# Designing a minibinder against an S1 motif domain-containing protein

The target is an S1 motif domain-containing protein from Streptomycetaceae.

Target sequence: MGGLPEHPELWAFLEALARGEALSGTVAAIERFGVFVALDHGPAHPLFPGVGFITYPELAWQRFVKASGVVQVGQRVTCEFLQFDTGNLEARLSLRAMQPDPFQEFADRAAVGRNCAAR

Starting binder: MLKLTLLKKDGDTYVFYVDKNGKEFYIRATAYVDEDEGGEYYYYRIRLYPADLEEDALNGENPDDSFEIDVYPEDLSDPVGYIRSLAQ

A model of the two together, with the target as the first chain:
Amino acid sequence: MGGLPEHPELWAFLEALARGEALSGTVAAIERFGVFVALDHGPAHPLFPGVGFITYPELAWQRFVKASGVVQVGQRVTCEFLQFDTGNLEARLSLRAMQPDPFQEFADRAAVGRNCAAR
Amino acid sequence: MLKLTLLKKDGDTYVFYVDKNGKEFYIRATAYVDEDEGGEYYYYRIRLYPADLEEDALNGENPDDSFEIDVYPEDLSDPVGYIRSLAQ
């Protein structure tokens, strides 16, 4: 009995997800520790209002005081799948990853902007 | 392909050379702990420097063609690993 995972259908769904793939869903709840996302596909989570979970650092590049200023319950979101959190049976997601990457933007802009900087 | 090299560590400040898919730049990151109504939080104040401004990055200068951003990790336990993850 100890060799089989709890909720094998959810486990199989999460194992099949590829790191970096885009997943869409609806913000189901905003909590002090993060944001739950009800994914469009896959089984429901036995305990949480969504299989997807976004930690606050993964909501946006810019600092915010309240998550409700970044997303709202009922909002449609598309997030990048980061990893299967086997402890919580969750898809760890990033909304920040779907936003422009300031490191890449700098690298691209700096190459163009160097001609304008006199030093 | 990402190459990240730690060039300098001075207290809470880290300076890295980066080669991201042939694009070279420098990262100067300083770690901070601060507090708001939600409690204690952590961030790195990061300045990005073009490839020809290595000396400015090492010395902590703020030239016009550098760029500053704050990023908010869950903790400060692995500065190099966190910066590597951002640059990927």

Every structure and effect described here is a computed prediction, and none comes from a binding experiment.

## 1. K23Y/D52W

What happens when two charged binder residues become aromatic?

Prediction: Predicted binding is greatly reduced. Binder K23, on strand 3, rests against target A107 and forms a salt bridge with target D108, while loop residue D52 has no stable partner. The mutant cannot be placed reliably on the target, perhaps partly because tyrosine cannot supply lysine's charge.

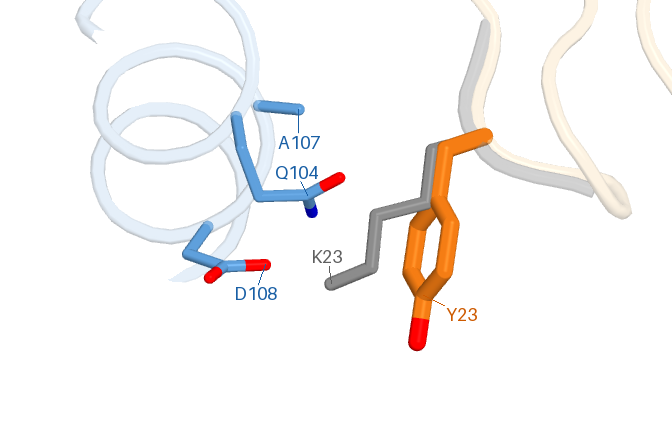
K23Y overlaid on the earlier pose near target Q104, A107 and D108, with the old side chain gray, the new one orange and target residues blue. Only one of the repeated predictions is pictured each time, with dashes for its possible hydrogen bonds; only those that persist from model to model count as bonds in the text.

## 2. E37D/E74T

What if two loop glutamates of the binder become shorter residues?

Prediction: The predicted effect is negative. Binder E37 only grazes target V65, as binder E74 does target T55 and P57. The mutant's placement is uncertain, and such faint contacts do not explain the loss.

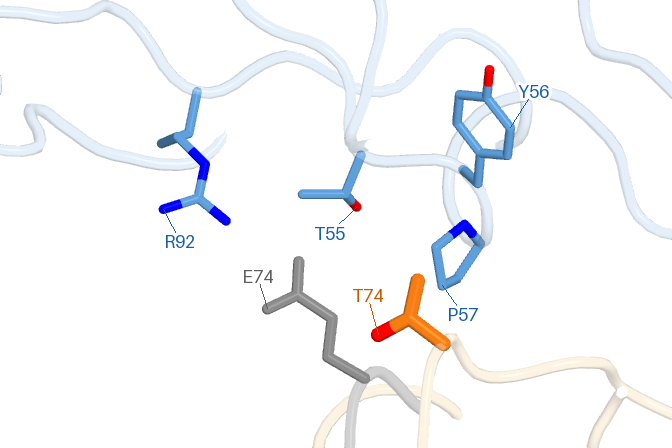
E74T with target T55, Y56, P57 and R92.

## 3. F25A/D56A/L86Y

How does the binder respond to two alanines and a tyrosine?

Prediction: Predicted binding is sharply reduced. Binder F25, on strand 3, covers target F106 and A107, and L86, on helix 2, meets target W61 and F103. Binder D56 makes no lasting contact. No dependable complex emerges, possibly because two hydrophobic contact sites are disturbed at once.

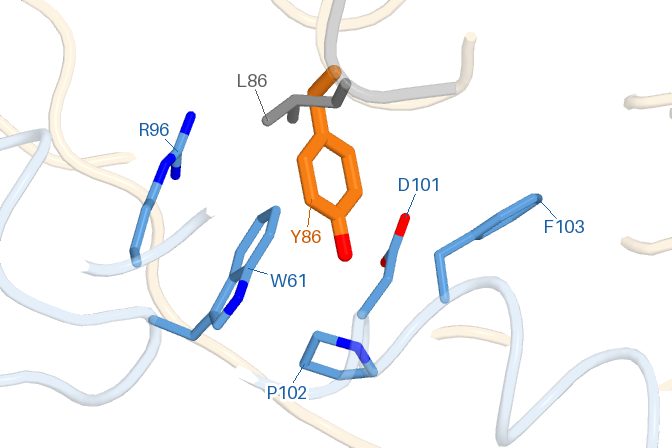
L86Y with target W61, R96 and F103.

## 4. I46R/L48W/F67M

What follows from three substitutions on binder strands 4 and 5?

Prediction: The predicted effect is strongly negative. Binder I46 touches target F103, binder F67 touches target F106, and binder L48 touches both. The mutant has no well-defined binding position. A charged arginine and a bulky tryptophan may fit these rings poorly, though neither is tested alone.

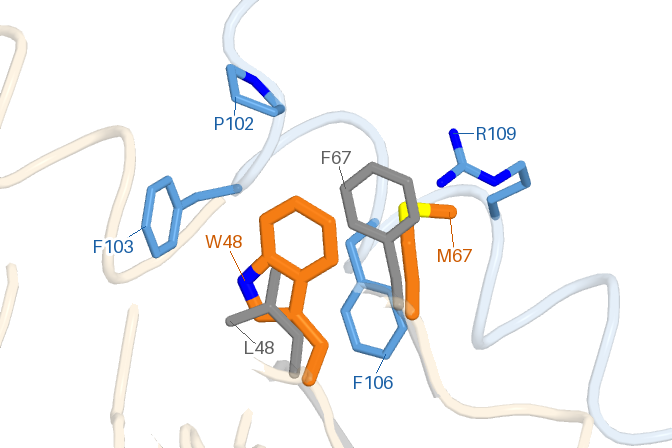
L48W/F67M overlaid on the earlier pose near target P102, F103 and F106.

## 5. D70L/Y82F

What about making binder strand 5 and helix 2 less polar?

Prediction: Predicted binding is reduced. Binder D70 only brushes target W61, and binder Y82 brushes target R96. With no trustworthy structure of the mutant complex, the cause stays open.

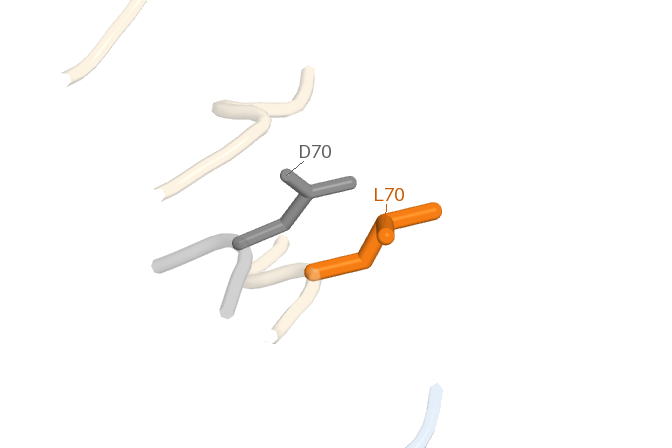
D70L, with no target residue near enough to draw.

## 6. K20E/L86D

How do two new acidic side chains affect the binder?

Prediction: They have a large negative predicted effect. Binder K20, on strand 2, lightly touches target D101 and Q104, so glutamate might be repelled by that aspartate. Binder D86 puts a charge where leucine met target W61 and F103. Both explanations are inferences, since the mutant's position is unresolved.

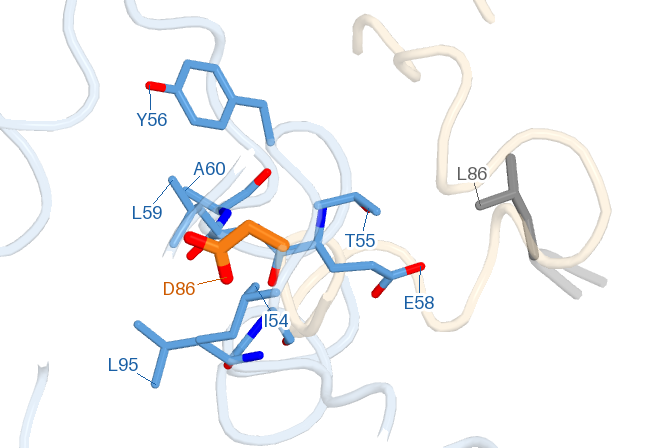
L86D overlaid on the earlier pose, with target residues including Y56, L59, L95 and R96.

## 7. P73A/L86Q

What if a loop proline becomes alanine while binder position 86 takes glutamine?

Prediction: Predicted binding is greatly improved, and both substitutions enter the best design so far. Binder Q86 leaves target W61 but stays against target F103 and hydrogen-bonds to target R96. Binder A73 loses proline's faint contact with target P57. Elsewhere, binder K20 settles against target Q104, and binder Y43 replaces Y41 against target R63. The hydrogen bond may help, or removing proline may let the backbone adjust.

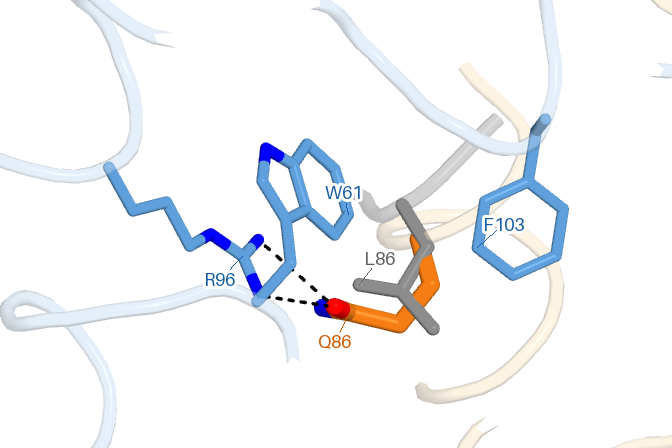
L86Q with target W61, R96 and F103.

## 8. F25V/F67M

What comes of replacing two binder phenylalanines with nonaromatic hydrophobic residues?

Prediction: Predicted binding is essentially unchanged, and neither substitution is kept. Binder V25 still meets target F106 and A107, while binder M67 keeps target F106 but loses P102. Neither position seems to need a ring, which suggests that I46R or L48W drives the loss in mutant 4.

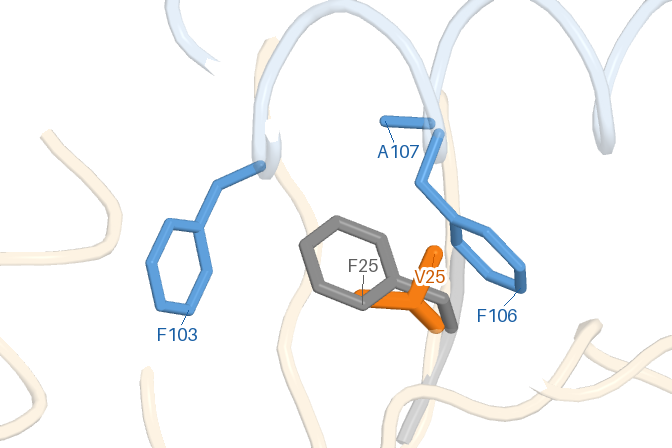
F25V with target F103, F106 and A107.

## 9. K20R/Y43M/E55A

How does the binder fare with arginine on strand 2, methionine on strand 4 and alanine on helix 1?

Prediction: Predicted binding is much reduced. The substituted sites explain little: binder R20 adds a hydrogen bond to target Q104, binder M43 still meets target R63, and position 55 stays uninvolved. However, binder D70 loses its salt bridge to target R63 and its backbone hydrogen bond to target Q62. This may outweigh gains such as a salt bridge from binder D34 to the same arginine.

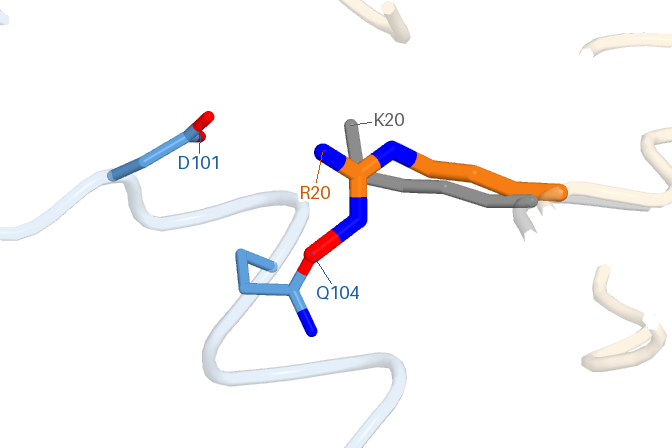
K20R with target D101 and Q104.

## 10. K23Y/D52L

What does tyrosine at binder position 23 do alongside leucine at 52?

Prediction: The predicted effect is large and negative. Binder Y23 touches target A111 but gives up lysine's contact with target A107 and its salt bridge to target D108. In the best design so far, binder D52 pairs with target R114, and leucine loses that contact too. Charge pairing along this target helix probably matters.

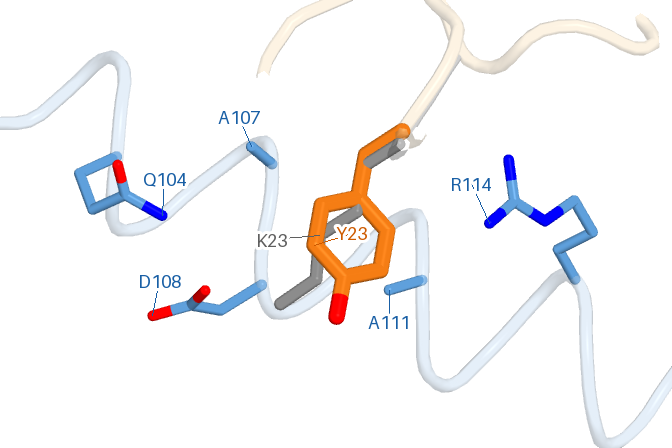
K23Y with target A107, D108, A111 and R114.

## 11. E35V/G38D/Q86L

What if leucine returns to binder position 86, with valine on strand 3 and aspartate in a nearby loop?

Prediction: Predicted binding is improved, making this the best design so far. Binder D38 lies against target R32 and makes a backbone hydrogen bond to it, where glycine hardly reached. Binder L86 trades the hydrogen bond to target R96 for renewed contact with target W61, and V35, like the glutamate before it, has no stable partner. Binder D34, Y41 and E74 gain contacts with target R63, Y56 and P57, respectively.

The added hold on target R32 plausibly contributes. Since glutamine is dispensable here, P73A may also account for much of the gain in mutant 7.

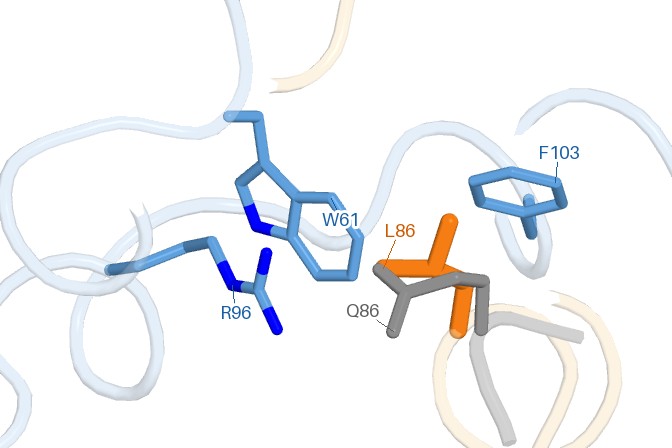
Q86L with target W61, R96 and F103.

## 12. D64E/F67L

What is the effect of a longer acidic loop residue and a leucine on binder strand 5?

Prediction: Predicted binding is about unchanged, so the pair is not carried forward. Binder position 64 has no regular contact either way. Binder L67, like methionine earlier, holds target F106 and releases P102, again suggesting that several hydrophobic side chains serve here.

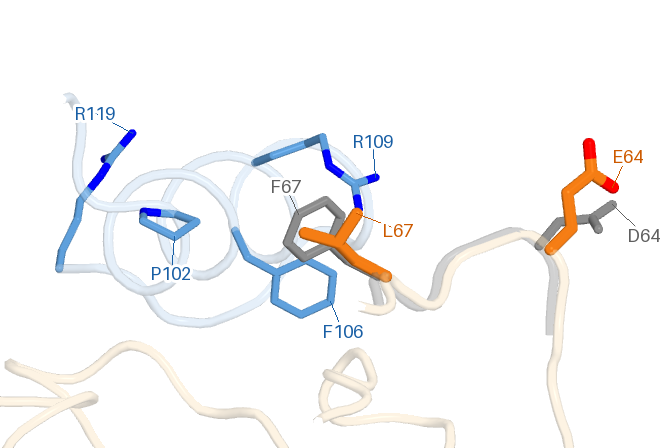
F67L/D64E with target P102, F106, R109 and R119.

## 13. K20Q/F25D/A73E

What happens when the binder loses a lysine and gains two acidic residues?

Prediction: Predicted binding is severely reduced. Beforehand, binder K20 hydrogen-bonds to target Q104, F25 covers target F106 and A107, and A73 skims target P57. Afterwards there is no reliable arrangement to inspect. Since valine is tolerated at 25, a charge against that hydrophobic patch is a likely contributor.

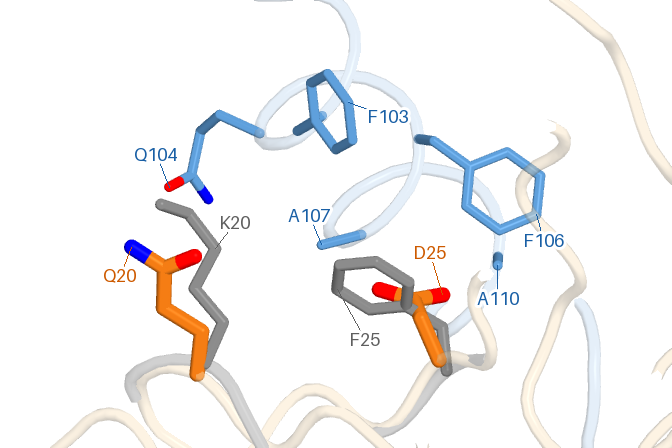
F25D/K20Q overlaid on the earlier pose near target Q104, F106 and A107.

## 14. P50I/D64E/Y82F

How does a loop isoleucine combine with two substitutions seen earlier?

Prediction: The predicted effect is strongly negative. Binder P50 nestles against target F106, A110 and R114, while binder Y82 only grazes target P57 and R96. The mutant's placement is unclear. D64E is tolerated in mutant 12, so suspicion falls on the branched isoleucine or on Y82F, which mutant 5 also carries.

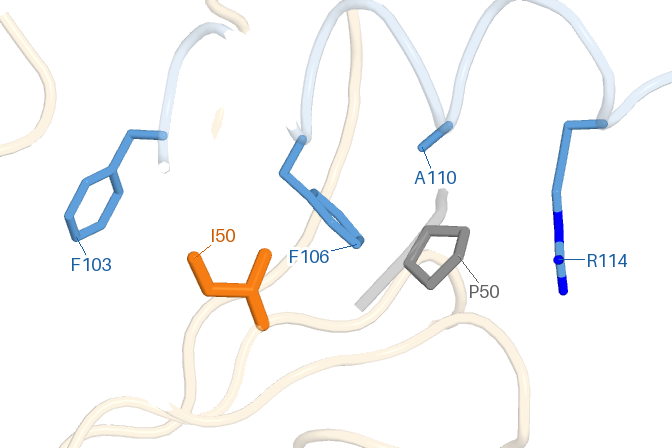
P50I overlaid on the earlier pose near target F106, A110 and R114.

## 15. D38N/P50S/Y72F

What if binder position 50 takes serine instead, while 38 loses its charge and 72 its hydroxyl?

Prediction: The predicted effect is roughly neutral, and the best design so far stands. Binder N38 still touches target R32, without the hydrogen bond, and S50 makes only light contact. On strand 5, binder F72 keeps tyrosine's packing against target Y56, P57, R63 and F64 but loses its hydrogen bond to the F64 backbone. These bonds and proline's snug fit appear dispensable.

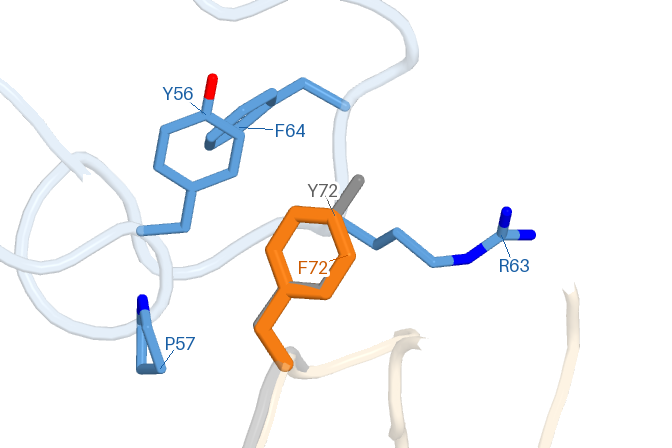
Y72F with target Y56, P57, R63 and F64.

## 16. Y43F/S66R/D70T

What results from changing two binder residues beside target R63 and adding a loop arginine?

Prediction: Predicted binding is reduced. Binder F43 and T70 both stay against target R63, and T70 keeps the backbone-to-backbone hydrogen bond, but aspartate's salt bridge is gone. Binder R66 loses serine's slight contact with target F106. The missing charge pair may be the cost, despite a new backbone hydrogen bond to target Q62.

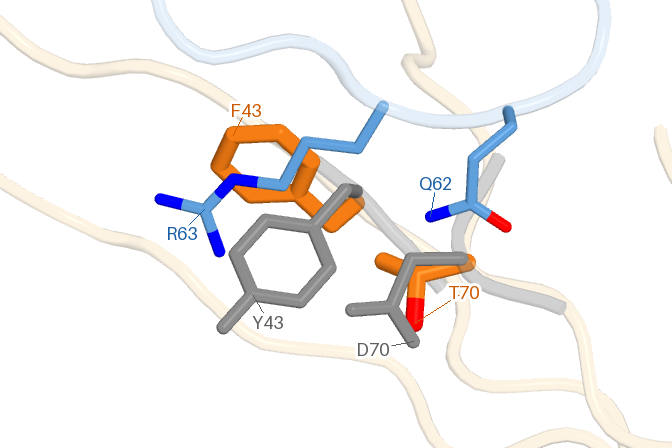
D70T/Y43F with target Q62 and R63.

## 17. D64Y/D70Q/V71P

What do glutamine and proline on binder strand 5 do, together with a loop tyrosine?

Prediction: Predicted binding is greatly reduced. The binder shifts, and its Y64 reaches target F106. Binder Q70 loses the salt bridge and backbone pairing with target R63, and binder P71 brushes target P57 instead of W61 and R96. Proline lacks a backbone NH and often distorts strands, which may explain the shift.

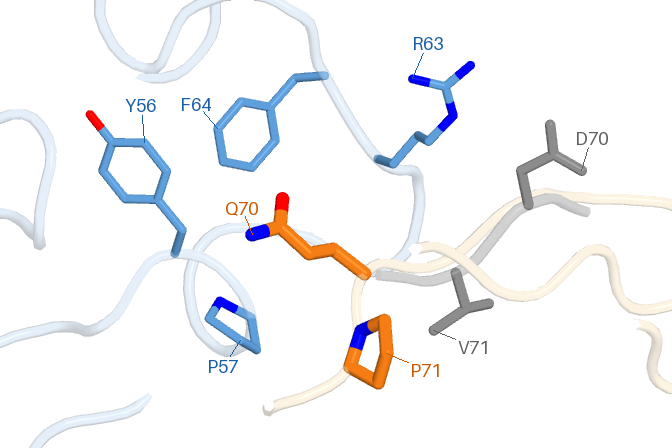
D70Q/V71P with target Y56, P57, R63 and F64, the old binder overlaid on the new pose.

## 18. K23R/Y43Q/Y72E

What if a binder lysine becomes arginine and two tyrosines become flexible polar residues?

Prediction: A large negative effect is predicted. Binder R23 keeps its charge yet loses the salt bridge to target D108. Binder Q43 still meets target R63, but binder E72 loses target Y56 and the hydrogen bond to target F64. Because phenylalanine is tolerated at 72, the ring probably matters more than that bond.

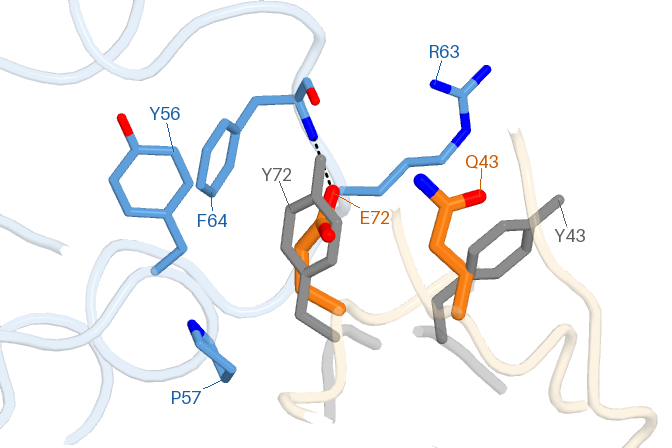
Y72E/Y43Q with target Y56, P57, R63 and F64.

## What this target wants from a binder

The best design overall is mutant 11, which differs from the start by E35V/G38D/P73A. Its predicted binding is greatly improved over the start, and its interface is modelled with confidence.

Final sequence: MLKLTLLKKDGDTYVFYVDKNGKEFYIRATAYVDVDEDGEYYYYRIRLYPADLEEDALNGENPDDSFEIDVYAEDLSDPVGYIRSLAQ

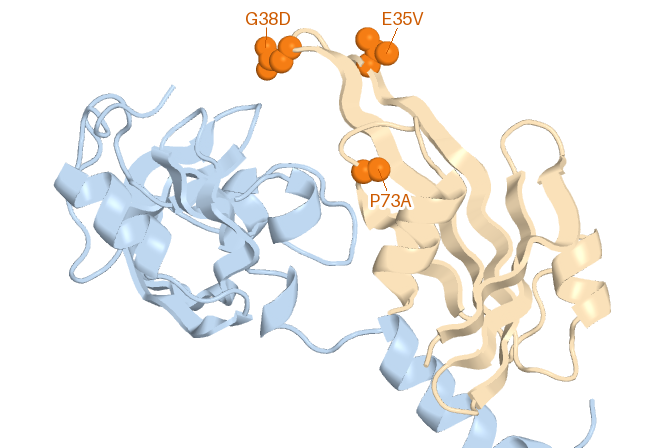
The final complex, with the target pale blue, the binder pale orange and the side chains of E35V/G38D/P73A as orange spheres.

The predictions favor a hydrophobic binder face, formed by F25, I27, I46, L48, F67, I69 and L86, over target W61, P102, F103, F106 and A107. Valine is tolerated at binder position 25, methionine or leucine at 67, and glutamine at 86. An aromatic ring at binder position 72 suits the patch around target Y56 and F64.

Around that face, they favor complementary charges: binder K23 opposite target D108, binder D34 and D70 opposite target R63, and binder D52 and D65 opposite target R114. Alanine at binder position 73 and a contact from position 38 to target R32 accompany the predicted gains.

Every mutant combines substitutions, so rules for single positions remain inferences. With that caution, the predictions argue against charges at binder positions 25, 46 and 86, proline within strand 5, loss of the ring at 72, and breaking the salt bridges at 23, 52 and 70.